# Minibinder design against PSPTO_4127

The target was the UPF0225 protein PSPTO_4127 from Pseudomonas syringae pv. tomato.

Target sequence: MSSAICPCGSGDLLLACCGHYHAGQPAPCAEKLMRSRYSAYVLGLTDYLVQTTLPVQQAALDREAIAQWSAQSTWLGLEVESAEVLGGKPEHAFVTFTARWHDGNGEHSHKERSSFVQNQGHWYFIDSTVPLKAGRNDGCPCGSEQKFKKCCSAYVI

Starting binder: DEEFLERLARRIVRRFREKGLDLPGPFQLLSRLRRIFRERGLNEEEIDRWTSRFVEIFERLARQ

Co-folded model of the target and the binder:
Amino acid sequence: MSSAICPCGSGDLLLACCGHYHAGQPAPCAEKLMRSRYSAYVLGLTDYLVQTTLPVQQAALDREAIAQWSAQSTWLGLEVESAEVLGGKPEHAFVTFTARWHDGNGEHSHKERSSFVQNQGHWYFIDSTVPLKAGRNDGCPCGSEQKFKKCCSAYVI
Amino acid sequence: DEEFLERLARRIVRRFREKGLDLPGPFQLLSRLRRIFRERGLNEEEIDRWTSRFVEIFERLARQ
């Protein structure tokens, strides 16, 4: 662990900020999880990125592609615009942020609104591009006791 | 090629909008795009270029 300033832009030292979550402490909210995932891209912590994605979606992730993007990019910063907790059981949230990086194709700046779900005290990132296999009235694949149609179906293609 | 990227981007935008989802960003699309391009036989340099170009097209379509 570096004694450097946290890459997430909080202004705190890494070890006092995202480093806690990388070491295994559950993030207390979706915003802190998102910041820790950005820091994981900066630091090359691919296992962390996989492990903090909704468990049922983890097998669909291209781990090598994530690692390559992380390693090939120079990460220029993160700005969090907002976090919205939607309530309900389980809780869902959106975090809107802008990330910047440079690669062999130039400088990039992208704004994204990402979705998250809390399950049993752990927040997970939901990849909206990875469909979940469930009927509308089946239990949600996120592991909640809610029907899919009333839970994560609204957050994935 | 450019035509393929345009068609892929338009399909993704349409599917997400029809379901009422926020359009995905590069943190969600990257793995999927790179897998698609590898399956088409592209090498890593080509994949990087096509991914960058796709993102440009996708952002333009998202603003429409």
């Amino acid at each position: 662990m570096s004694s450097a300033i946290c890459p997430c832009g909080s202004g705190d030292l890494l070890l006092a900020c995202c480093g806690h979550y990388h070491a295994g402490q559950p993030a207390p909210c979706a915003e802190k999880l998102m910041r820790s995932r950005y820091s994981a891209y900066v630091l090359g912590l691919t296992d962390y990125l996989v492990q903090t994605t909704l468990p049922v979606q983890q097998a669909a992730l291209d781990r090598e592609a994530i690692a390559q993007w992380s390693a090939q990019s120079t990460w220029l910063g993160l700005e969090v615009e907002s976090a919205e907790v939607l309530g309900g059981k389980p809780e869902h949230a959106f975090v809107t942020f802008t990330a910047r990086w440079h690669d062999g194709n130039g400088e990039h700046s992208h704004k994204e609104r990402s979705s998250f779900v809390q399950n049993q005290g752990h927040w997970y990132f939901i990849d909206s591009t990875v469909p979940l296999k469930a009927g509308r009235n089946d239990g949600c694949p996120c592991g909640s006791e809610q029907k899919f149609k009333k839970c994560c179906s609204a957050y994935v293609i | 090629d450019e035509e393929f990227l345009e068609r892929l981007a338009r399909r993704i935008v349409r599917r997400f909008r029809e379901k009422g989802l926020d359009l995905p960003g590069p943190f969600q699309l990257l793995s999927r795009l790179r897998r698609i391009f590898r399956e088409r036989g592209l090498n890593e340099e080509e994949i990087d270029r096509w991914t960058s170009r796709f993102v440009e097209i996708f952002e333009r379509l998202a603003r429409q």

All structures and outcomes here were computed predictions, with no binding measurements behind them.

## The target helix around Q68

Trial 1 combined the binder mutations S31P, R34Y and E44L. In helix 2, S31 had rested against target D62, while R34 had touched target A65 and hydrogen-bonded to Q68. E44, in helix 3, had only grazed Q68.

Predicted binding was stronger, and this became the working design. P31 lay against target A65, I66 and W69, Y34 spanned A65, Q68, W69 and Q72, and L44 met Q68. More nonpolar coverage of this helix probably helped, though no single mutation could be credited.

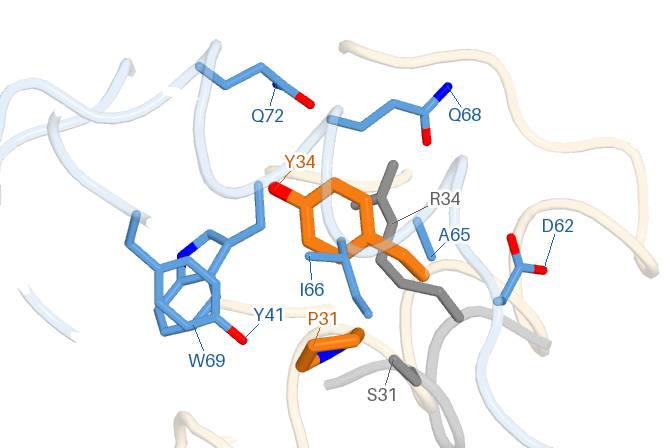
R34Y and S31P near target A65, I66, Q68 and W69, with old side chains gray, new ones orange and target residues blue. Each close-up shows one of several predicted models, with close polar atoms joined by dashes; the text counts only contacts that most of the models share.

## The target's tail and the region around E112

Trial 2 made R15I in helix 1, where the arginine had leaned on the target's terminal I157. The ranking hardly moved, and R15 stayed. Isoleucine only brushed I157, suggesting that this contact contributed little.

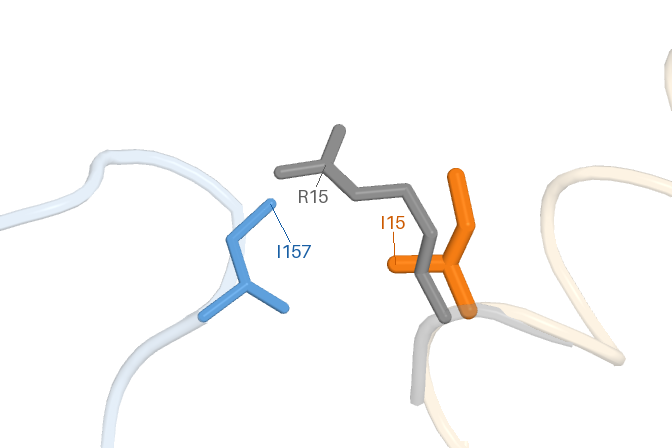
R15I beside target I157.

In trial 3, Q28N shortened a helix 2 residue that had touched target F125 and hydrogen-bonded to E112 and to both the side chain and backbone of S128. Predicted affinity was about the same, so Q28 remained. Asparagine kept the bonds to E112 and the S128 backbone, which apparently sufficed.

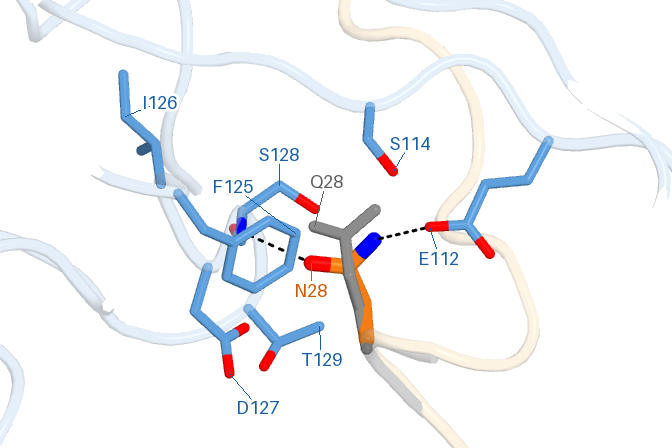
Q28N among target E112, F125 and S128.

Trial 4 reversed a charge in helix 3 with E59R. The glutamate had lain against target H110 and hydrogen-bonded to it. The variant ranked lower and was dropped. Arginine bonded to the backbone of target S109 instead, and binder F27 lost its backbone hydrogen bond to target E112. Giving up H110 may have unsettled the neighboring contacts.

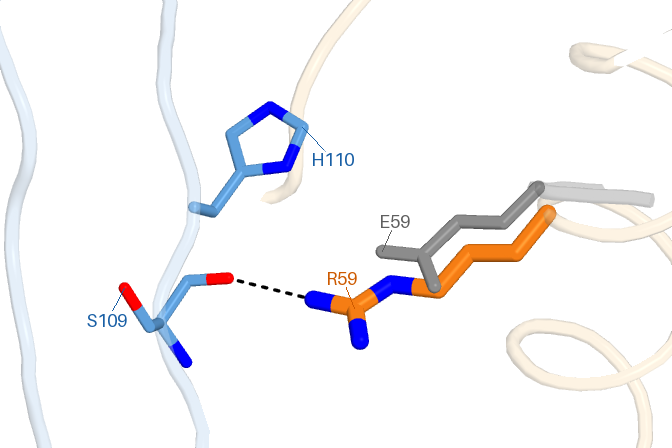
E59R near target S109 and H110.

## Contacts with Q68, H110 and the N105 loop

Trial 5 placed a polar amide, through L44N, where leucine had touched target Q68. Predicted binding was essentially unchanged, and L44 was kept. Asparagine hydrogen-bonded to Q68 and reached target Q72, so the position did not seem to require a hydrophobic residue.

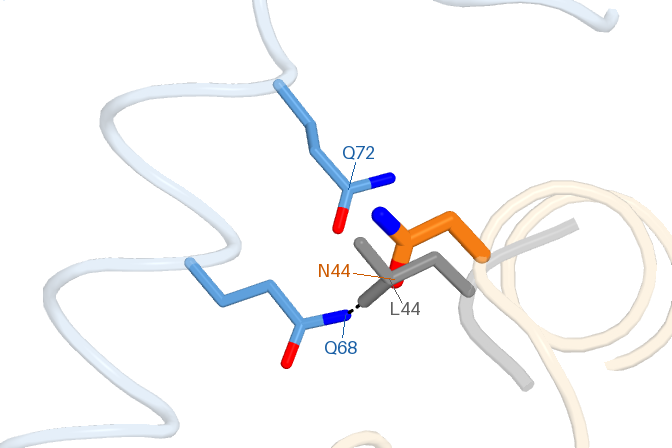
L44N beside target Q68 and Q72.

Trial 6 introduced P26Y at the start of helix 2, where proline had nestled against target W69, W101 and H110. The mutation was expected to reduce affinity and was discarded. Tyrosine touched target H110 and E112, with a backbone hydrogen bond to the latter, but left the tryptophans. Binder Q28 also lost its bond to E112. The compact proline ring probably fitted this aromatic surface better.

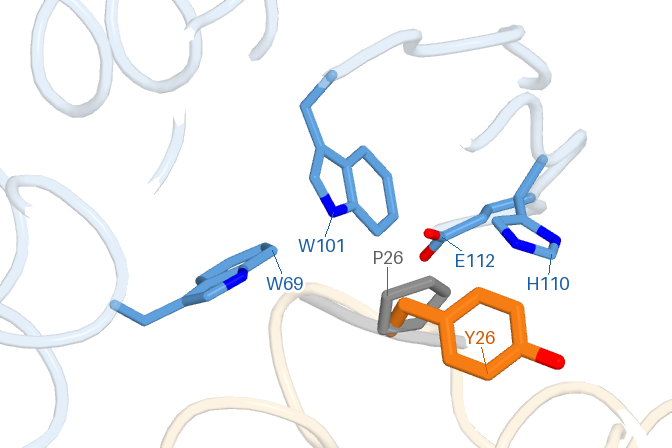
P26Y with target W69, W101, H110 and E112.

In trial 7, R49Q removed a helix 3 charge that had scarcely reached target N105. It ranked level with the working design, which retained R49. Glutamine was just as marginal a contact, consistent with a position at the rim of the interface.

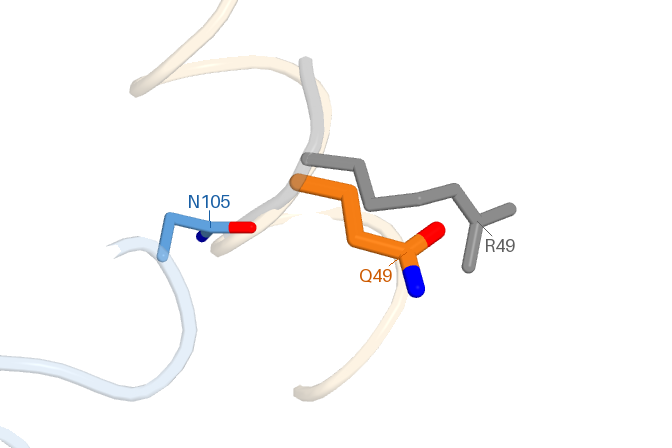
R49Q near target N105.

Trial 8 joined G25V, R38H and E59S. G25, in the loop before helix 2, had skimmed target E112, R38 had formed a salt bridge with target D62, and E59 had bonded to target H110.

Predicted affinity was far lower, and none was kept. V25 touched H110 and hydrogen-bonded to it through its own backbone, but H38 and S59 made no stable contact with the target. Binder F16 and P24 also came away from target T129. Lost polar anchors and added bulk in the loop were both plausible causes.

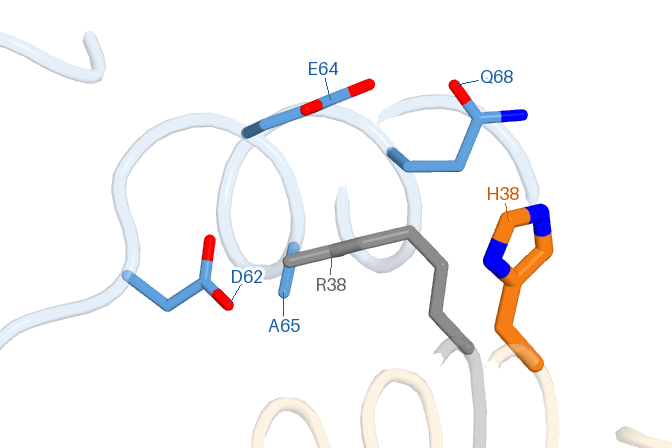
R38H with target D62, E64, A65 and Q68.

Trial 9 combined G25F with the reversions Y34R and L44E. G25 had grazed target E112, Y34 had covered the target helix from A65 to Q72, and L44 had touched Q68.

This variant ranked far lower and was set aside. The pose shifted: F25 settled against target W69, A99, W101 and H110, while binder P26 lost its aromatic partners. R34 formed a salt bridge with target D62, and E44 had no lasting contact. The phenylalanine may have displaced P26, although its effect was not isolated.

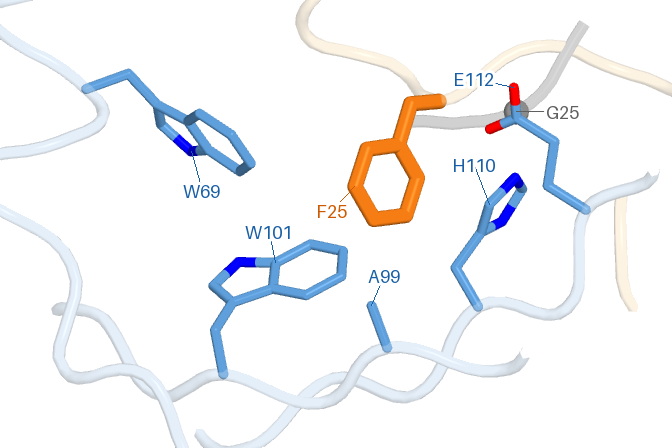
G25F among target W69, A99, W101 and H110.

Trial 10 tested L44H, again replacing the leucine beside target Q68. Predicted binding was weaker, so leucine stayed. Histidine touched Q68 and hydrogen-bonded to it, but binder P31 and Y34 lost target W69, and F27 lost its backbone bond to target E112. Since asparagine had been tolerated, the ring's shape was a likelier problem than its polarity.

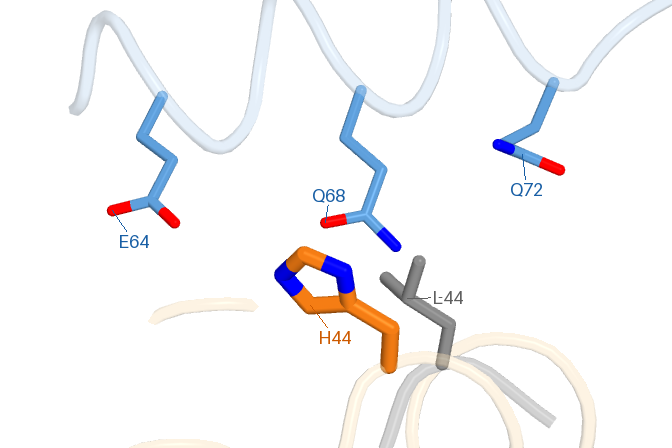
L44H near target E64, Q68 and Q72.

Trial 11 made R49H, where arginine had only fringed target N105. The variant ranked lower and was not adopted. Histidine barely reached N105 either, so the local contacts did not explain the result. Farther away, binder F27 lost its contacts with target E112, and P31 left target I66.

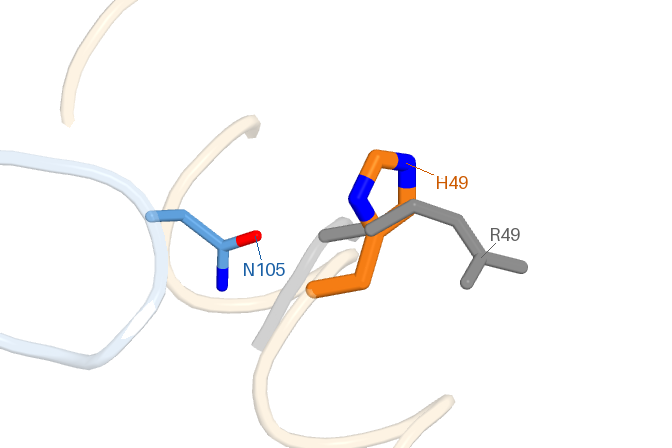
R49H beside target N105.

## The aromatic pocket and the S128 loop

Trial 12 made F27L in helix 2. The phenylalanine had sat among target Y41, W69, W75, F97, A99 and E112, with its backbone bonded to E112. Predicted affinity was lower, and F27 was retained. Leucine still touched Y41, W69 and F97, reached target M34 and moved its backbone bond to Y41, but lost W75, A99 and E112. A smaller aliphatic side chain probably filled this aromatic pocket less well.

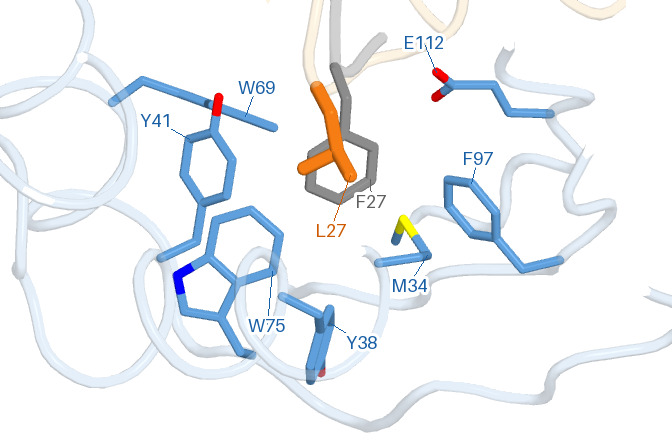
F27L among target M34, Y41, W69, W75 and F97.

Trial 13 repeated F27L alongside R32Q and E59L. While F27 had filled the pocket, R32 and E59 had hydrogen-bonded to target T129 and H110, respectively.

Predicted binding was far weaker, and the set was rejected. Q32 still bonded to T129 and L59 still touched H110, but L27 reached only target Y41. Binder Q28 lost its bonds to target E112 and the S128 backbone. The added mutations seemed to compound the cost of F27L, though their shares could not be separated.

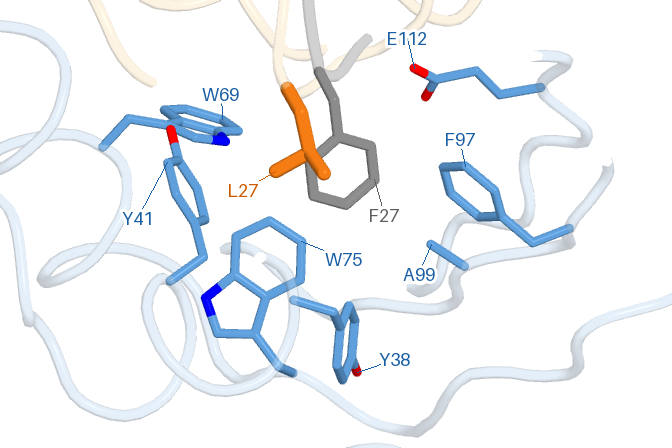
F27L with target Y41, W69, W75, F97 and A99.

Trial 14 introduced Q28H at the glutamine that had linked target E112, F125 and S128. This was expected to reduce affinity, and Q28 stayed. Histidine preserved those links and added packing against target E112, D127 and S128, while binder R32 lost its bond to target T129. The contacts offered no clear explanation, although a rigid ring may suit this polar site less well than an amide.

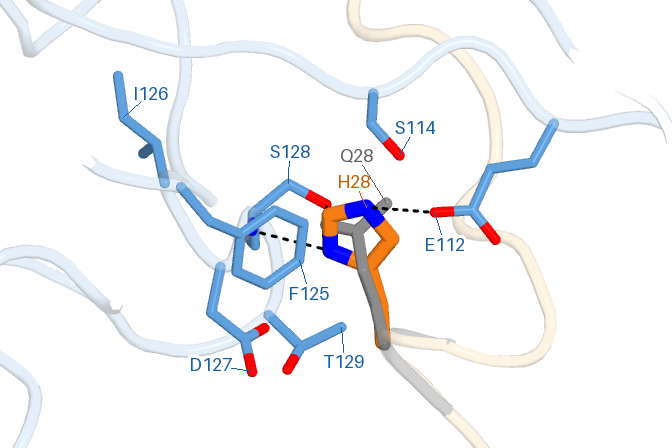
Q28H among target E112, F125, D127 and S128.

Trial 15 brought together R15K, Q28N and S52E. R15 had touched target I157, Q28 had bonded to target E112 and S128, and S52 in helix 3 had rested on target N105.

The combination ranked lower and was not carried forward. K15 and N28 kept their predecessors' partners, N28 added backbone bonds to target E112 and T129, and E52 hydrogen-bonded to N105. However, binder P31 lost target W69 and Y34 lost target Q68. Q28N alone had been neutral, which pointed toward the other mutations or their interplay with it.

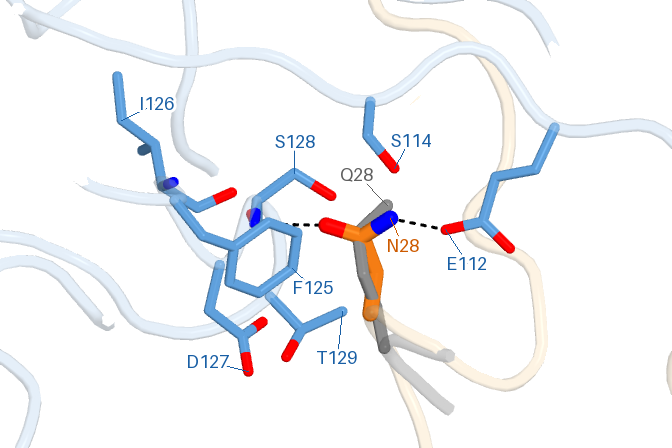
Q28N near target E112, F125, S128 and T129.

## The surface around W101 and W69

Trial 16 lengthened a helix 3 side chain with V55L, where valine had barely reached target H110. Predicted affinity was higher, and the variant became the working design. Leucine packed against H110, and binder P26 gained contact with target E112. The extra reach probably closed a small gap.

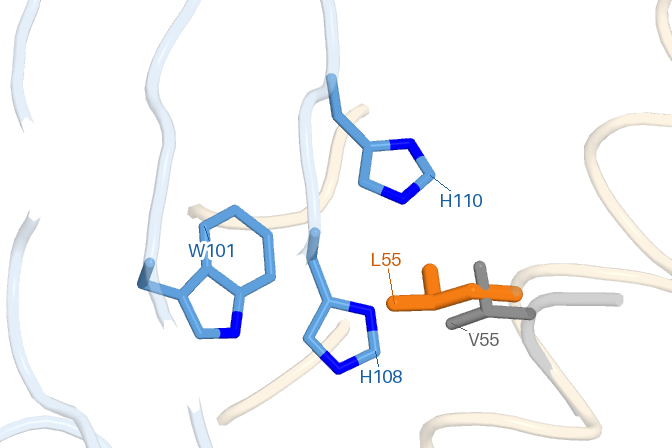
V55L beside target W101, H108 and H110.

Trial 17 combined L30M, Y34R and D48N. In helix 2, L30 had touched target W69, and Y34 had covered target A65, Q68 and W69. D48, in helix 3, had hydrogen-bonded to target Q72 and N105 but sat against the like-charged target D103.

Together they were expected to enhance affinity, and all entered the working design. M30 kept W69, R34 lay along Q68 and W69, and N48 preserved the hydrogen bonds without the negative charge. Binder R38 gained a salt bridge with target E64, and L55 reached target W101. Relief of charge repulsion was a plausible reason, but D48N was never tested alone.

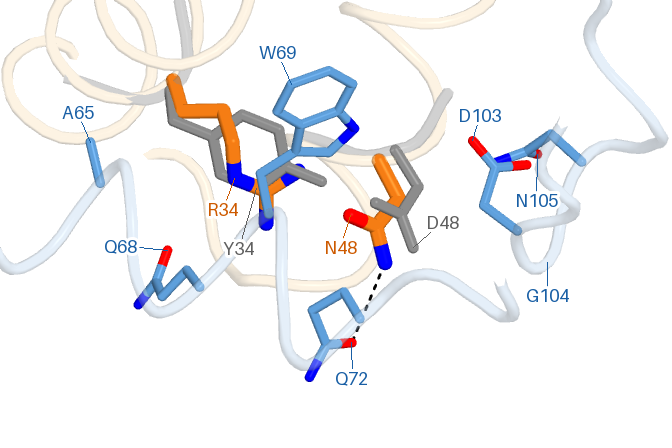
Y34R and D48N with target Q68, W69, Q72, D103 and N105.

Trial 18 made P26F, F27Y and N48H. P26 had touched target W69, W101, H110 and E112, F27 had occupied the aromatic pocket, and N48 had bonded to target Q72 and N105.

The variant ranked far lower, leaving the working design unchanged. The binder could not be placed reliably, so its new contacts were uninterpretable. Enlarging adjacent residues at the center of the interface may have prevented the earlier fit.

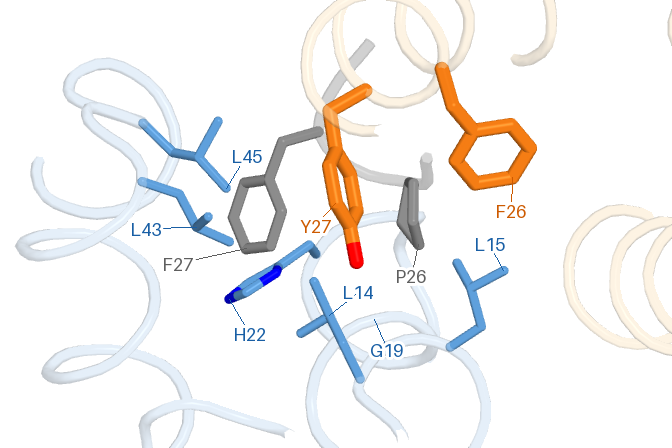
F27Y and P26F, with the old binder overlaid on the new pose, near target L14, L15, H22, L43 and L45.

## What the interface favored

The best design came from trial 17 and ranked far higher than the start, with a confidently predicted interface. It carried L30M, S31P, E44L, D48N and V55L, with position 34 back at arginine.

Final binder: DEEFLERLARRIVRRFREKGLDLPGPFQLMPRLRRIFRERGLNLEEINRWTSRFLEIFERLARQ

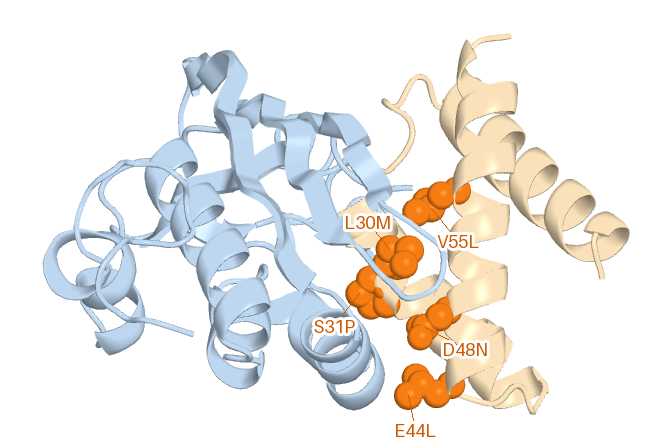
The final complex, with the target pale blue, the binder pale orange and side chains that differ from the start as orange spheres.

The predictions favored a binder centered on compact P26 against target W69 and W101, aromatic F27 in the pocket, and an amide at position 28 bonding to target E112 and S128. Around that center, they favored leucine at 55 to reach target H110 and retention of glutamate at 59. P31 against the target helix, M30 on W69 and neutral N48 near target D103 were supported only in combinations, as was keeping R38 near target D62 and E64. Binder position 44 accepted leucine or asparagine, and both tyrosine and arginine at 34 appeared in improved designs. Binder F16 and L21 held the target's tail but were never varied.

The predictions disfavored tyrosine at binder position 26, leucine at 27, arginine at 59, and histidine at 28, 44 or 49, along with the combinations that enlarged G25. New local contacts often failed to raise predicted affinity when the binder's existing hold on target W69 or E112 loosened.